Student: The target is an acyl-CoA thioesterase from a Bacteroidales bacterium.

Target sequence: MDTSNYVFKHHYPVQVRMTDLDPVGHVNNGIQLSYYDLGRLNYLETLQNKKIDWNEIDMVIVHIACDFVDSIYFYDKIVVETKVLEIGNKSVKMLQRIVNSETNEIKSTCYSVMAGYDKDNNSSKQILEAFKQQVCLFEEGD

Starting minibinder: SPPVTENLLERDPNTPILYKQLDGFKSVKEFEARIQFYQDLYDEFKEEGEKQLVLVFARYISIVKQRKAEFIARYGQ

Predicted structure:
């Protein structure tokens, strides 16, 4: 997945842990999904200027597609970069990547779809207009 | 649409996750709710012209429908 034509305004440093490594000394690909989770959480908290209320979750991940381009090693200084690409009526399409902040090498890329979710009715839900406005302000305005 | 890689279905880590979630379902109603949830997204992506996501979510719906049928055959509902 080529991400070079996108501007990423959100950067979240992640510390590689020894328990993240596979037997050959590379960060496990499955663990990289947890790094993307951290970046996405921080993006949402930055956007809304508040911590996530775990009792009031209104969006869930429904699809992820990742390309693991290059190995991540224990001493790599990595950042997760996150942006929203598009917002539909009930969906949010996001793009993320993991970059070595010292070399600027892209280690992996992640395309994801979040859906609006009504936990009380176990059903889809329209993305809030306030959320759409917050995304537009962050991605376009600075 | 966004630049997604070819063969989203073949590299889709969500398929094993979906199967594991479905193994935990305890009622036909849960399967039906999940089918409707994915159908809502499928319909949106179809209207948007998101061809790859349409294929992905058609597969998710098919998986849930198959597991619903297996659940009914095993437990009667």
């Amino acid at each position: 997945m080529d991400t070079s034509n996108y501007v990423f305004k959100h950067h979240y440093p992640v510390q590689v842990r020894m328990t993240d490594l596979d037997p050959v000394g590379h960060v496990n690909n499955g663990i990289q999904l947890s790094y993307y989770d951290l970046g996405r959480l921080n993006y949402l908290e930055t956007l809304q200027n508040k911590k996530i209320d775990w009792n009031e979750i209104d969006m869930v991940i429904v699809h992820i597609a990742c390309d693991f381009v290059d190995s991540i090693y224990f001493y790599d200084k990595i950042v997760v970069e996150t942006k929203v690409l598009e917002i539909g009526n009930k969906s949010v399409k996001m793009l993320q990547r993991i970059v070595n902040s010292e070399t600027n090498e892209i280690k992996s890329t992640c395309y994801s779809v979040m859906a609006g979710y009504d936990k009380d009715n176990n059903s889809s839900k329209q993305i809030l207009e306030a959320f759409k406005q917050q995304v537009c302000l962050f991605e376009e305005g600075d | 649409s966004p630049p997604v890689t070819e063969n989203l279905l073949e590299r889709d880590p969500n398929t094993p996750i979906l199967y594991k979630q479905l193994d935990g379902f305890k009622s036909v109603k849960e399967f039906e709710a999940r089918i409707q949830f994915y159908q809502d997204l499928y319909d949106e992506f179809k209207e948007e012209g998101e061809k790859q996501l349409v294929l992905v979510f058609a597969r998710y719906i098919s998986i849930v429908k198959q597991r619903k049928a297996e659940f009914i055959a095993r437990y009667g509902q």

Tutor: All structures and binding effects here are predictions from computer models, not measurements.

Student: The first candidate is Pro2→His + Arg11→Asn, in the binder's opening loop. Pro2 rests on target Leu85 and Tyr111, while Arg11 grazes Cys66 and Asp67. What happens?

Tutor: Computed binding is about the same, so the start remains the running best. His2 only brushes target Tyr6 and Leu85, and Asn11 makes similarly faint contact around Ala65.

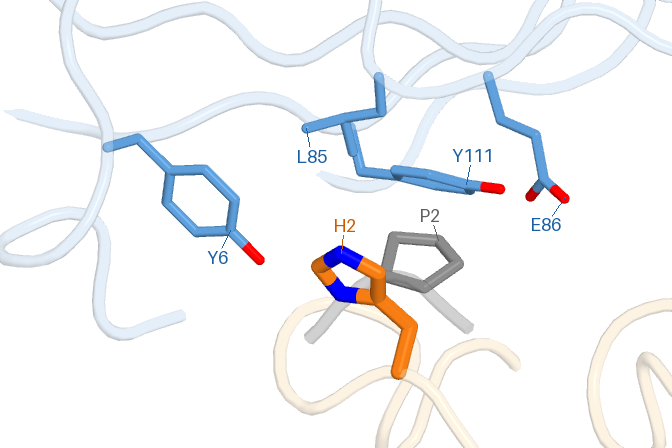
Pro2→His near target Leu85 and Tyr111, with the old side chain gray, the new one orange and target residues blue. In every panel, a dashed line is a polar contact in that particular model; the text follows the consensus of the predictions, so the two can differ.

Student: What about Arg11→Glu + Phe45→Trp? Phe45, in the binder's second helix, lies against target Ser91 and Lys93.

Tutor: It is predicted to bind worse and is dropped. Glu11 has no steady partner. Trp45 hydrogen-bonds to Ser91 and reaches Val113, but binder Asp40 loses its salt bridge to Lys90. The larger ring may shift the helix, though either edit could be responsible.

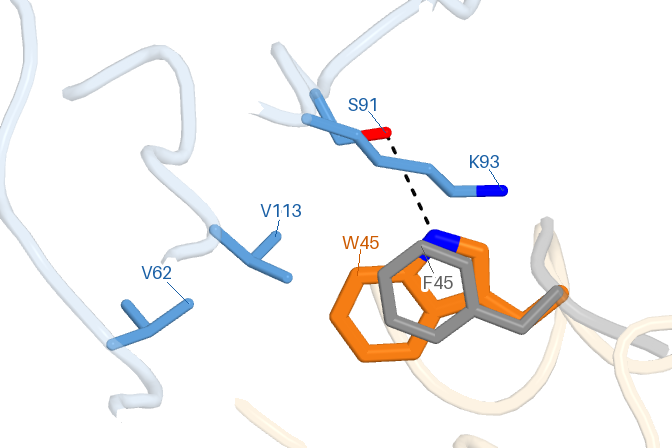
Phe45→Trp beside target Ser91, Lys93 and Val113.

Student: And Glu44→Asp? This second-helix glutamate sits against the target's Gly88–Lys90 loop, hydrogen-bonding to the backbone of Asn89, Lys90 and Ser91 and to the Ser91 side chain.

Tutor: Computed binding goes down, so Glu44 stays. Asp44 still bonds to Asn89 and the Lys90 backbone, but loses Ser91. The charge is unchanged, so the shorter reach is the likely problem.

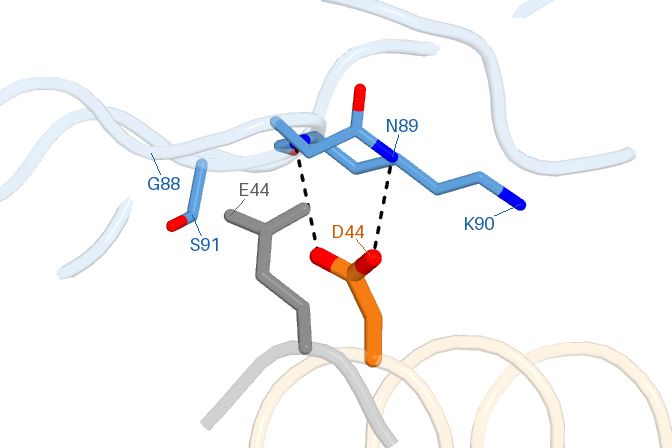
Glu44→Asp at target Gly88, Asn89, Lys90 and Ser91.

Student: How does Glu44→Ala fare against that same loop?

Tutor: It comes out behind in the prediction and is discarded. Ala44 makes no lasting contact, and, as with aspartate, the Asp40 bridge to target Lys90 disappears. The loop's backbone NH groups probably need a carboxylate held at glutamate's length.

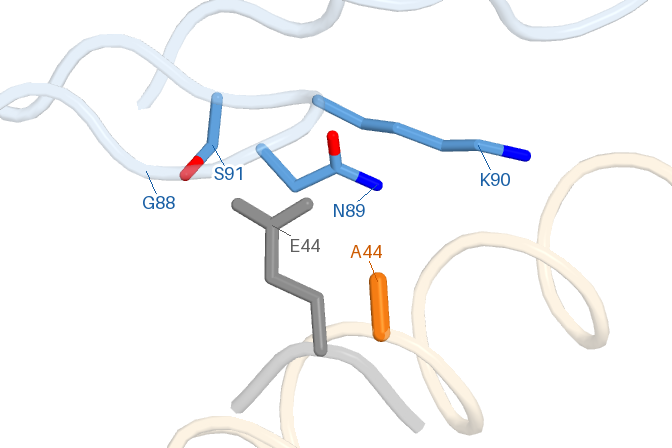
Glu44→Ala at target Gly88, Asn89, Lys90 and Ser91.

Student: Next is Asp40→Pro + Phe57→Tyr. Besides bridging to target Lys90, Asp40 hydrogen-bonds to Ser124. Phe57, in the third helix, covers target Val62 and His63.

Tutor: The pair is predicted to impair binding severely and is rejected. The model cannot place this binder reliably, so there are no new contacts to read. Proline removes the charge and probably disrupts the second helix, but tyrosine's added hydroxyl may also contribute.

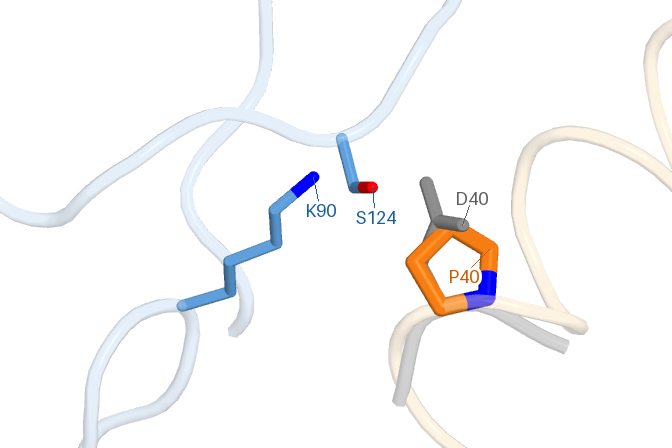
Asp40→Pro near target Lys90 and Ser124.

Student: What does Phe37→Trp do? This second-helix ring nestles among target Val62, Ala115, Tyr117, Ser123 and Ser124.

Tutor: It is computed to be unfavorable, so Phe37 remains. Trp37 keeps most of those neighbors, adding Val60 and losing Ser123. The contacts don't clearly explain the drop, though the site may have little room for extra bulk.

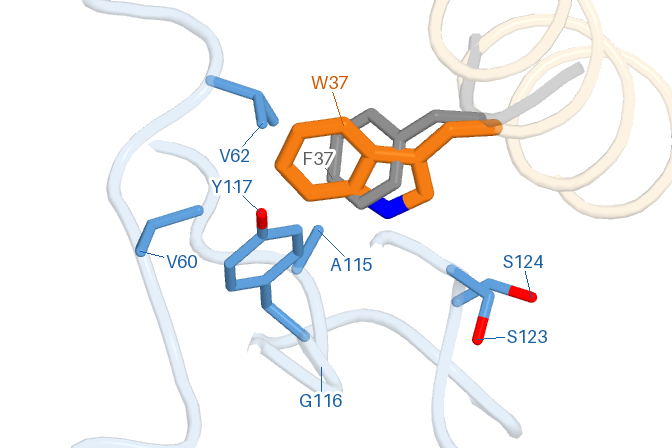
Phe37→Trp among target Val60, Val62, Ala115, Tyr117, Ser123 and Ser124.

Student: And Leu53→Pro + Phe57→Leu, both in the third helix? Leu53 touches target Lys93 and Val113, next to Phe57 on Val62 and His63.

Tutor: This candidate is predicted to bind far worse, with no trustworthy bound arrangement, and is set aside. Proline lacks the backbone NH used in helical hydrogen bonds, and leucine covers less surface than phenylalanine. Their effects can't be separated.

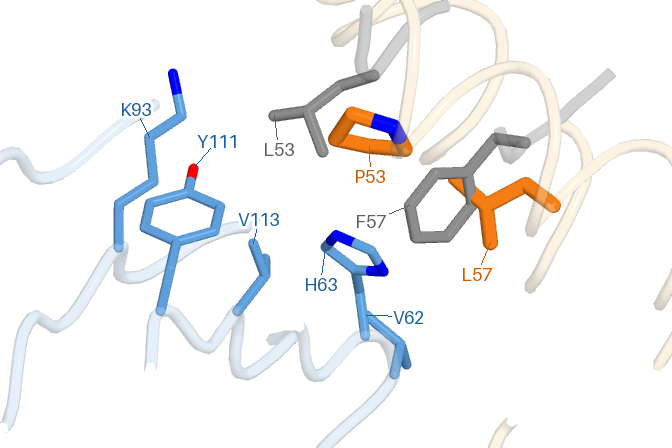
Leu53→Pro + Phe57→Leu facing target Val62, His63, Lys93 and Val113.

Student: What about Phe45→Glu + Glu50→Ala? Both old residues touch target Lys93. Phe45 also meets Ser91, while Glu50, in the loop after the second helix, lies near the like-charged target Glu86.

Tutor: Computed binding goes down, and neither edit is kept. Glu45 forms a salt bridge with Lys93, but Ala50 has no stable contact, and binder Leu41 and Leu53 come away from Lys90 and Lys93, respectively. The new bridge may not repay the lost packing.

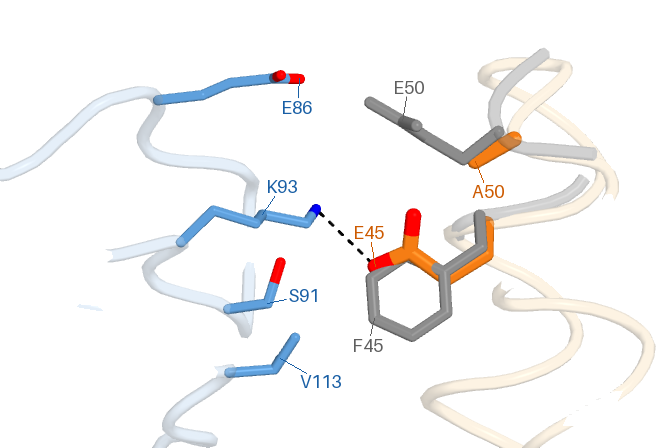
Phe45→Glu + Glu50→Ala near target Glu86, Ser91 and Lys93.

Student: Then Leu53→Arg, replacing the leucine on target Lys93 and Val113?

Tutor: It comes out behind in the prediction, leaving the start as the running best. Arg53 lies against His63 and Tyr111 instead. A positive charge probably fits poorly beside Lys93, where leucine can cover the lysine's hydrocarbon stem.

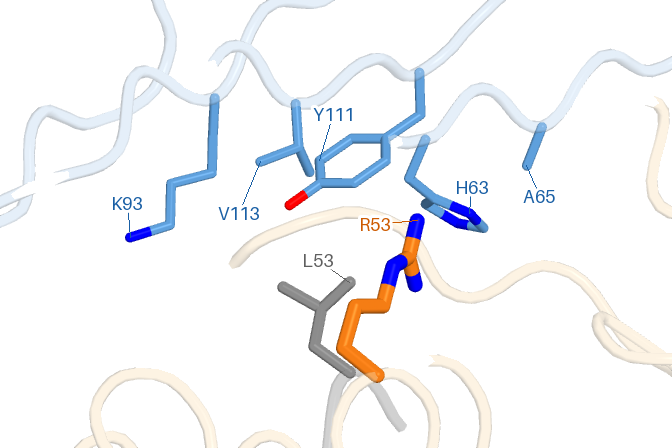
Leu53→Arg among target His63, Lys93, Tyr111 and Val113.

Student: What of Glu50→Asp? Glu50 leans on target Lys93, close to Glu86.

Tutor: It is predicted to improve binding and becomes the running best. Asp50 forms a salt bridge with Lys93, and the close approach to Glu86 is gone. The shorter side chain seems to hold its charge near the lysine and clear of the repelling acid.

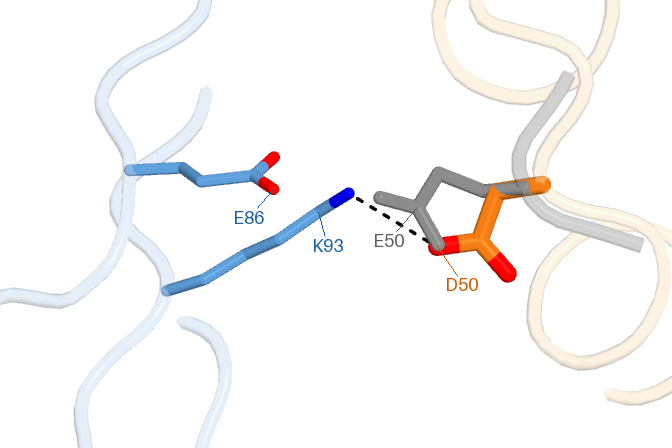
Glu50→Asp near target Glu86 and Lys93.

Student: On that background comes Asn14→Met + Lys20→Arg, in the first helix. Asn14 touches target His63 and Ile64, hydrogen-bonding to the histidine and to the Ile64 backbone. Lys20 has no regular target contact. What changes?

Tutor: Predicted binding holds about level, so the pair isn't adopted. Met14 gives up the hydrogen bonds and settles on Val62 and His63, while Arg20 also lacks a partner. Nonpolar packing may roughly replace the polar bonds.

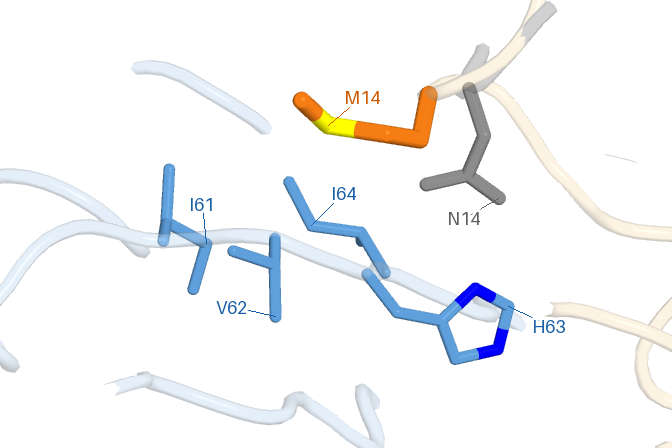
Asn14→Met beside target Val62, His63 and Ile64.

Student: And Pro13→Lys + Asn14→Phe? Pro13, just before the first helix, touches target Leu33 and Ile64, beside Asn14 on His63 and Ile64.

Tutor: This comes out ahead in the prediction, and both edits join Asp50 in the running best. Lys13 keeps proline's neighbors, extends to Cys66 and Phe68, and makes a backbone-to-backbone hydrogen bond with Ile64. Phe14 spreads over Ile61, Val62 and His63. Lysine offers a backbone NH that proline lacks, and the ring probably suits this largely nonpolar strand, but neither edit can be credited alone.

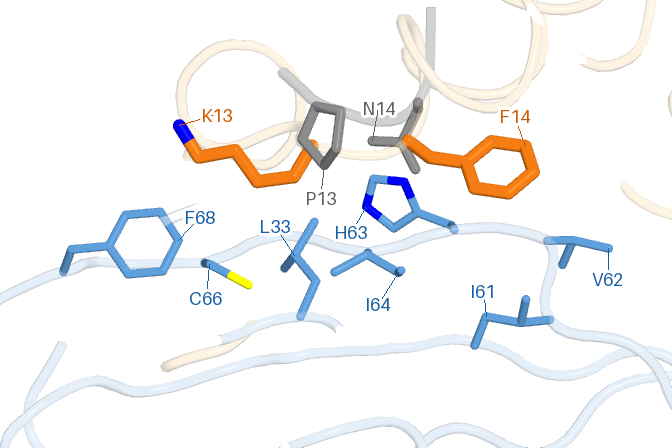
Pro13→Lys + Asn14→Phe along target Leu33, Ile61–Ile64, Cys66 and Phe68.

Student: What about Pro2→Ala + Tyr60→Met? Pro2 now rests on target Met1, and Tyr60, in the third helix, hydrogen-bonds to target His63.

Tutor: The prediction hardly moves, and the running best stands. Ala2 skims Met1 and Asp2, and Met60 just reaches Val62. The tyrosine's hydrogen bond seems dispensable here.

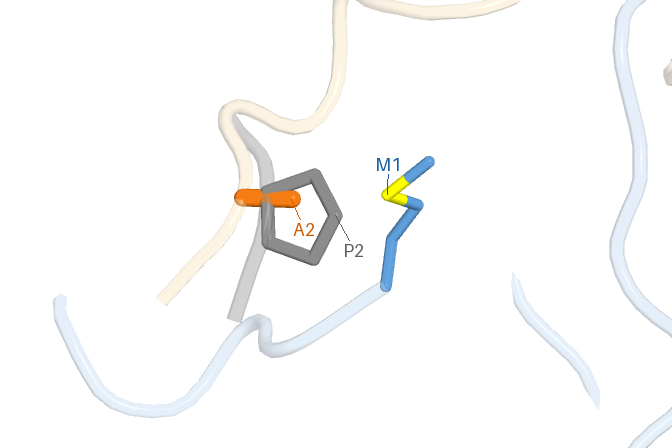
Pro2→Ala next to target Met1.

Student: And Val4→Ile + Ile17→Met? Val4, in the opening loop, sits on target Tyr6 and Leu95, while Ile17, in the first helix, grazes Ile64.

Tutor: Computed binding is essentially unchanged, so neither is retained. Ile4 keeps valine's partners and adds Met1, while Met17 brushes Ile61. Both swaps preserve nonpolar character, which may be why little changes.

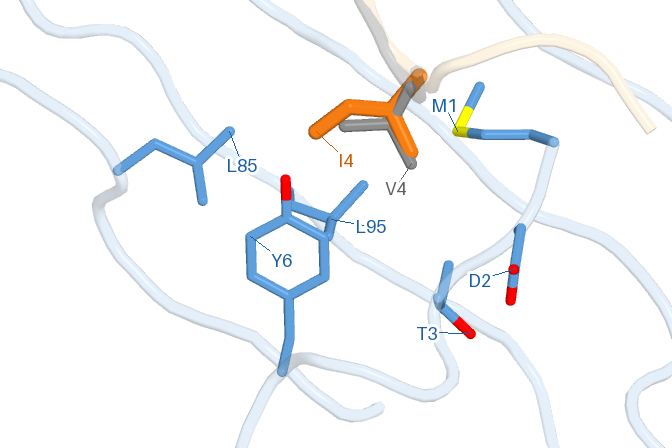
Val4→Ile near target Met1, Tyr6 and Leu95.

Student: How about Pro3→Tyr? This loop proline makes only glancing contact with target Met1.

Tutor: It is computed to be roughly neutral and isn't carried forward. Tyr3 likewise only skims Met1, so the ring apparently finds little to lie against.

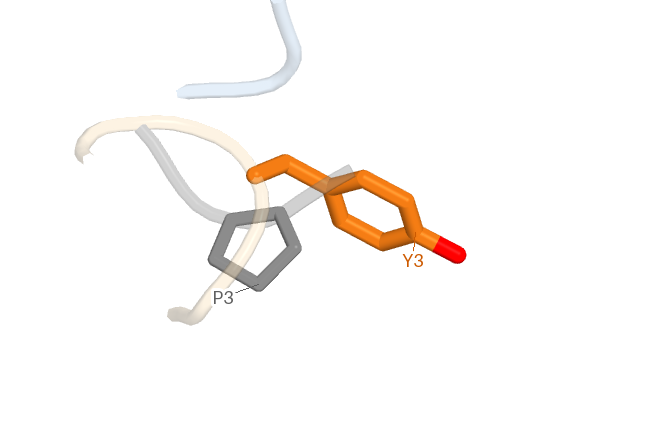
Pro3→Tyr, with no target residue close enough to be drawn.

Student: What happens with Phe37→Leu + Lys65→Glu? Phe37 now touches target Val60 as well as Val62, Ala115, Tyr117, Ser123 and Ser124. Lys65, in the third helix, has no consistent partner.

Tutor: Predicted binding is much the same, and the running best is unchanged. Leu37 keeps only Ser124, and Glu65 stays free of the target. Binder Tyr38 now meets Val62 and Phe14 meets Ile64, which may compensate. Position 37 seems to tolerate shrinking better than growing, although this edit wasn't tested alone.

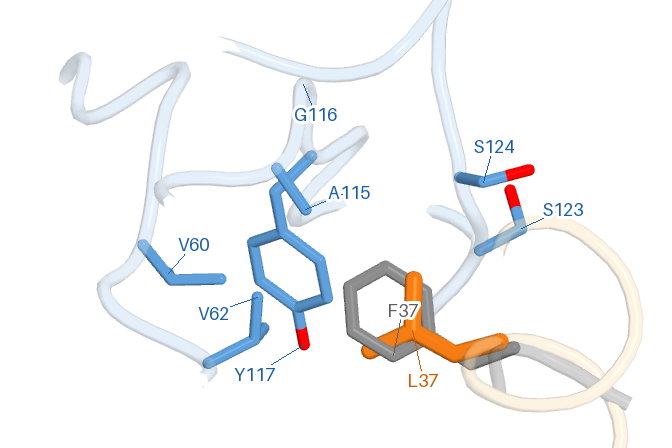
Phe37→Leu among target Val60, Val62, Ala115, Tyr117, Ser123 and Ser124.

Student: And Leu8→Trp + Phe57→Val? Leu8, in the opening loop, lies on target Tyr111, and Phe57 still covers Val62 and His63.

Tutor: The candidate is predicted to bind worse and is dropped. Neither new residue holds a contact, and binder Val4 leaves Tyr6 and Leu95. Valine is probably too short, and tryptophan may displace the loop; either could account for the loss.

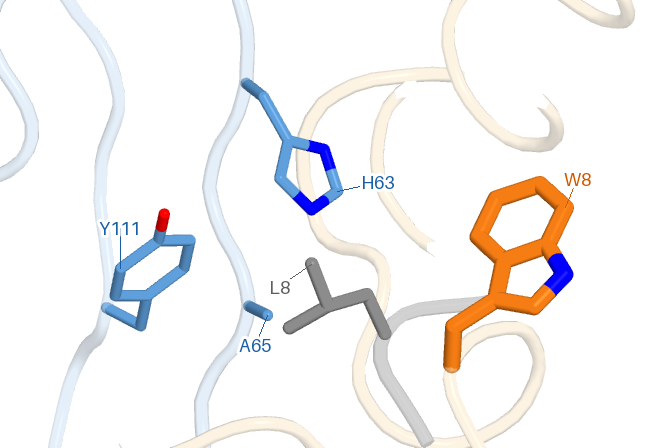
Leu8→Trp near target His63, Ala65 and Tyr111.

Student: Which design is best overall?

Tutor: The one carrying Pro13→Lys + Asn14→Phe + Glu50→Asp. It is predicted to bind far better than the start, with a confidently modelled interface.

Final sequence: SPPVTENLLERDKFTPILYKQLDGFKSVKEFEARIQFYQDLYDEFKEEGDKQLVLVFARYISIVKQRKAEFIARYGQ

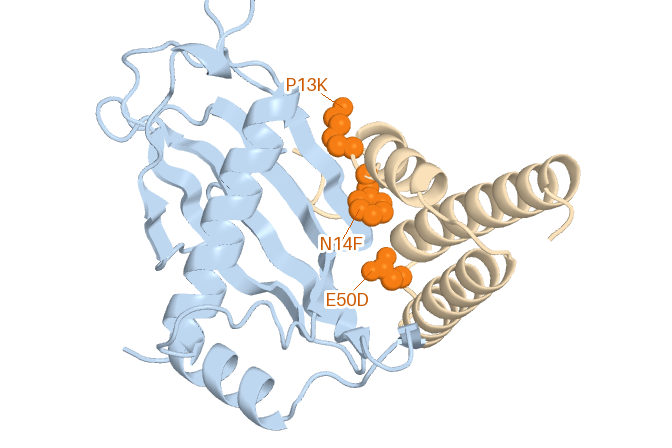
The final complex, with the target pale blue, the binder pale orange and side chains that differ from the start as orange spheres.

Student: So what does this target want from a binder?

Tutor: The predictions favor acids of the right length around the target's lysines. Binder Glu44 reaches the Asn89–Ser91 backbone, Asp40 pairs with Lys90, and Glu48 and Asp50 pair with Lys93. Shortening the acid is unfavorable at 44 but favorable at 50.

They also favor nonpolar cover on the target's strands, from binder Leu41, Phe45, Leu53 and Phe57, with Phe37 tolerating leucine in one paired edit. Every candidate altering Phe45 or Phe57 falls behind, though always with a second edit. Along target Ile61–Phe68, the favored combination is binder Lys13, with its long chain and backbone hydrogen bond, and aromatic Phe14. Binder positions 2 to 4 appear permissive.

The predictions argue against tryptophan at 37, arginine at 53 and, on the evidence of paired edits, proline in the contacting helices.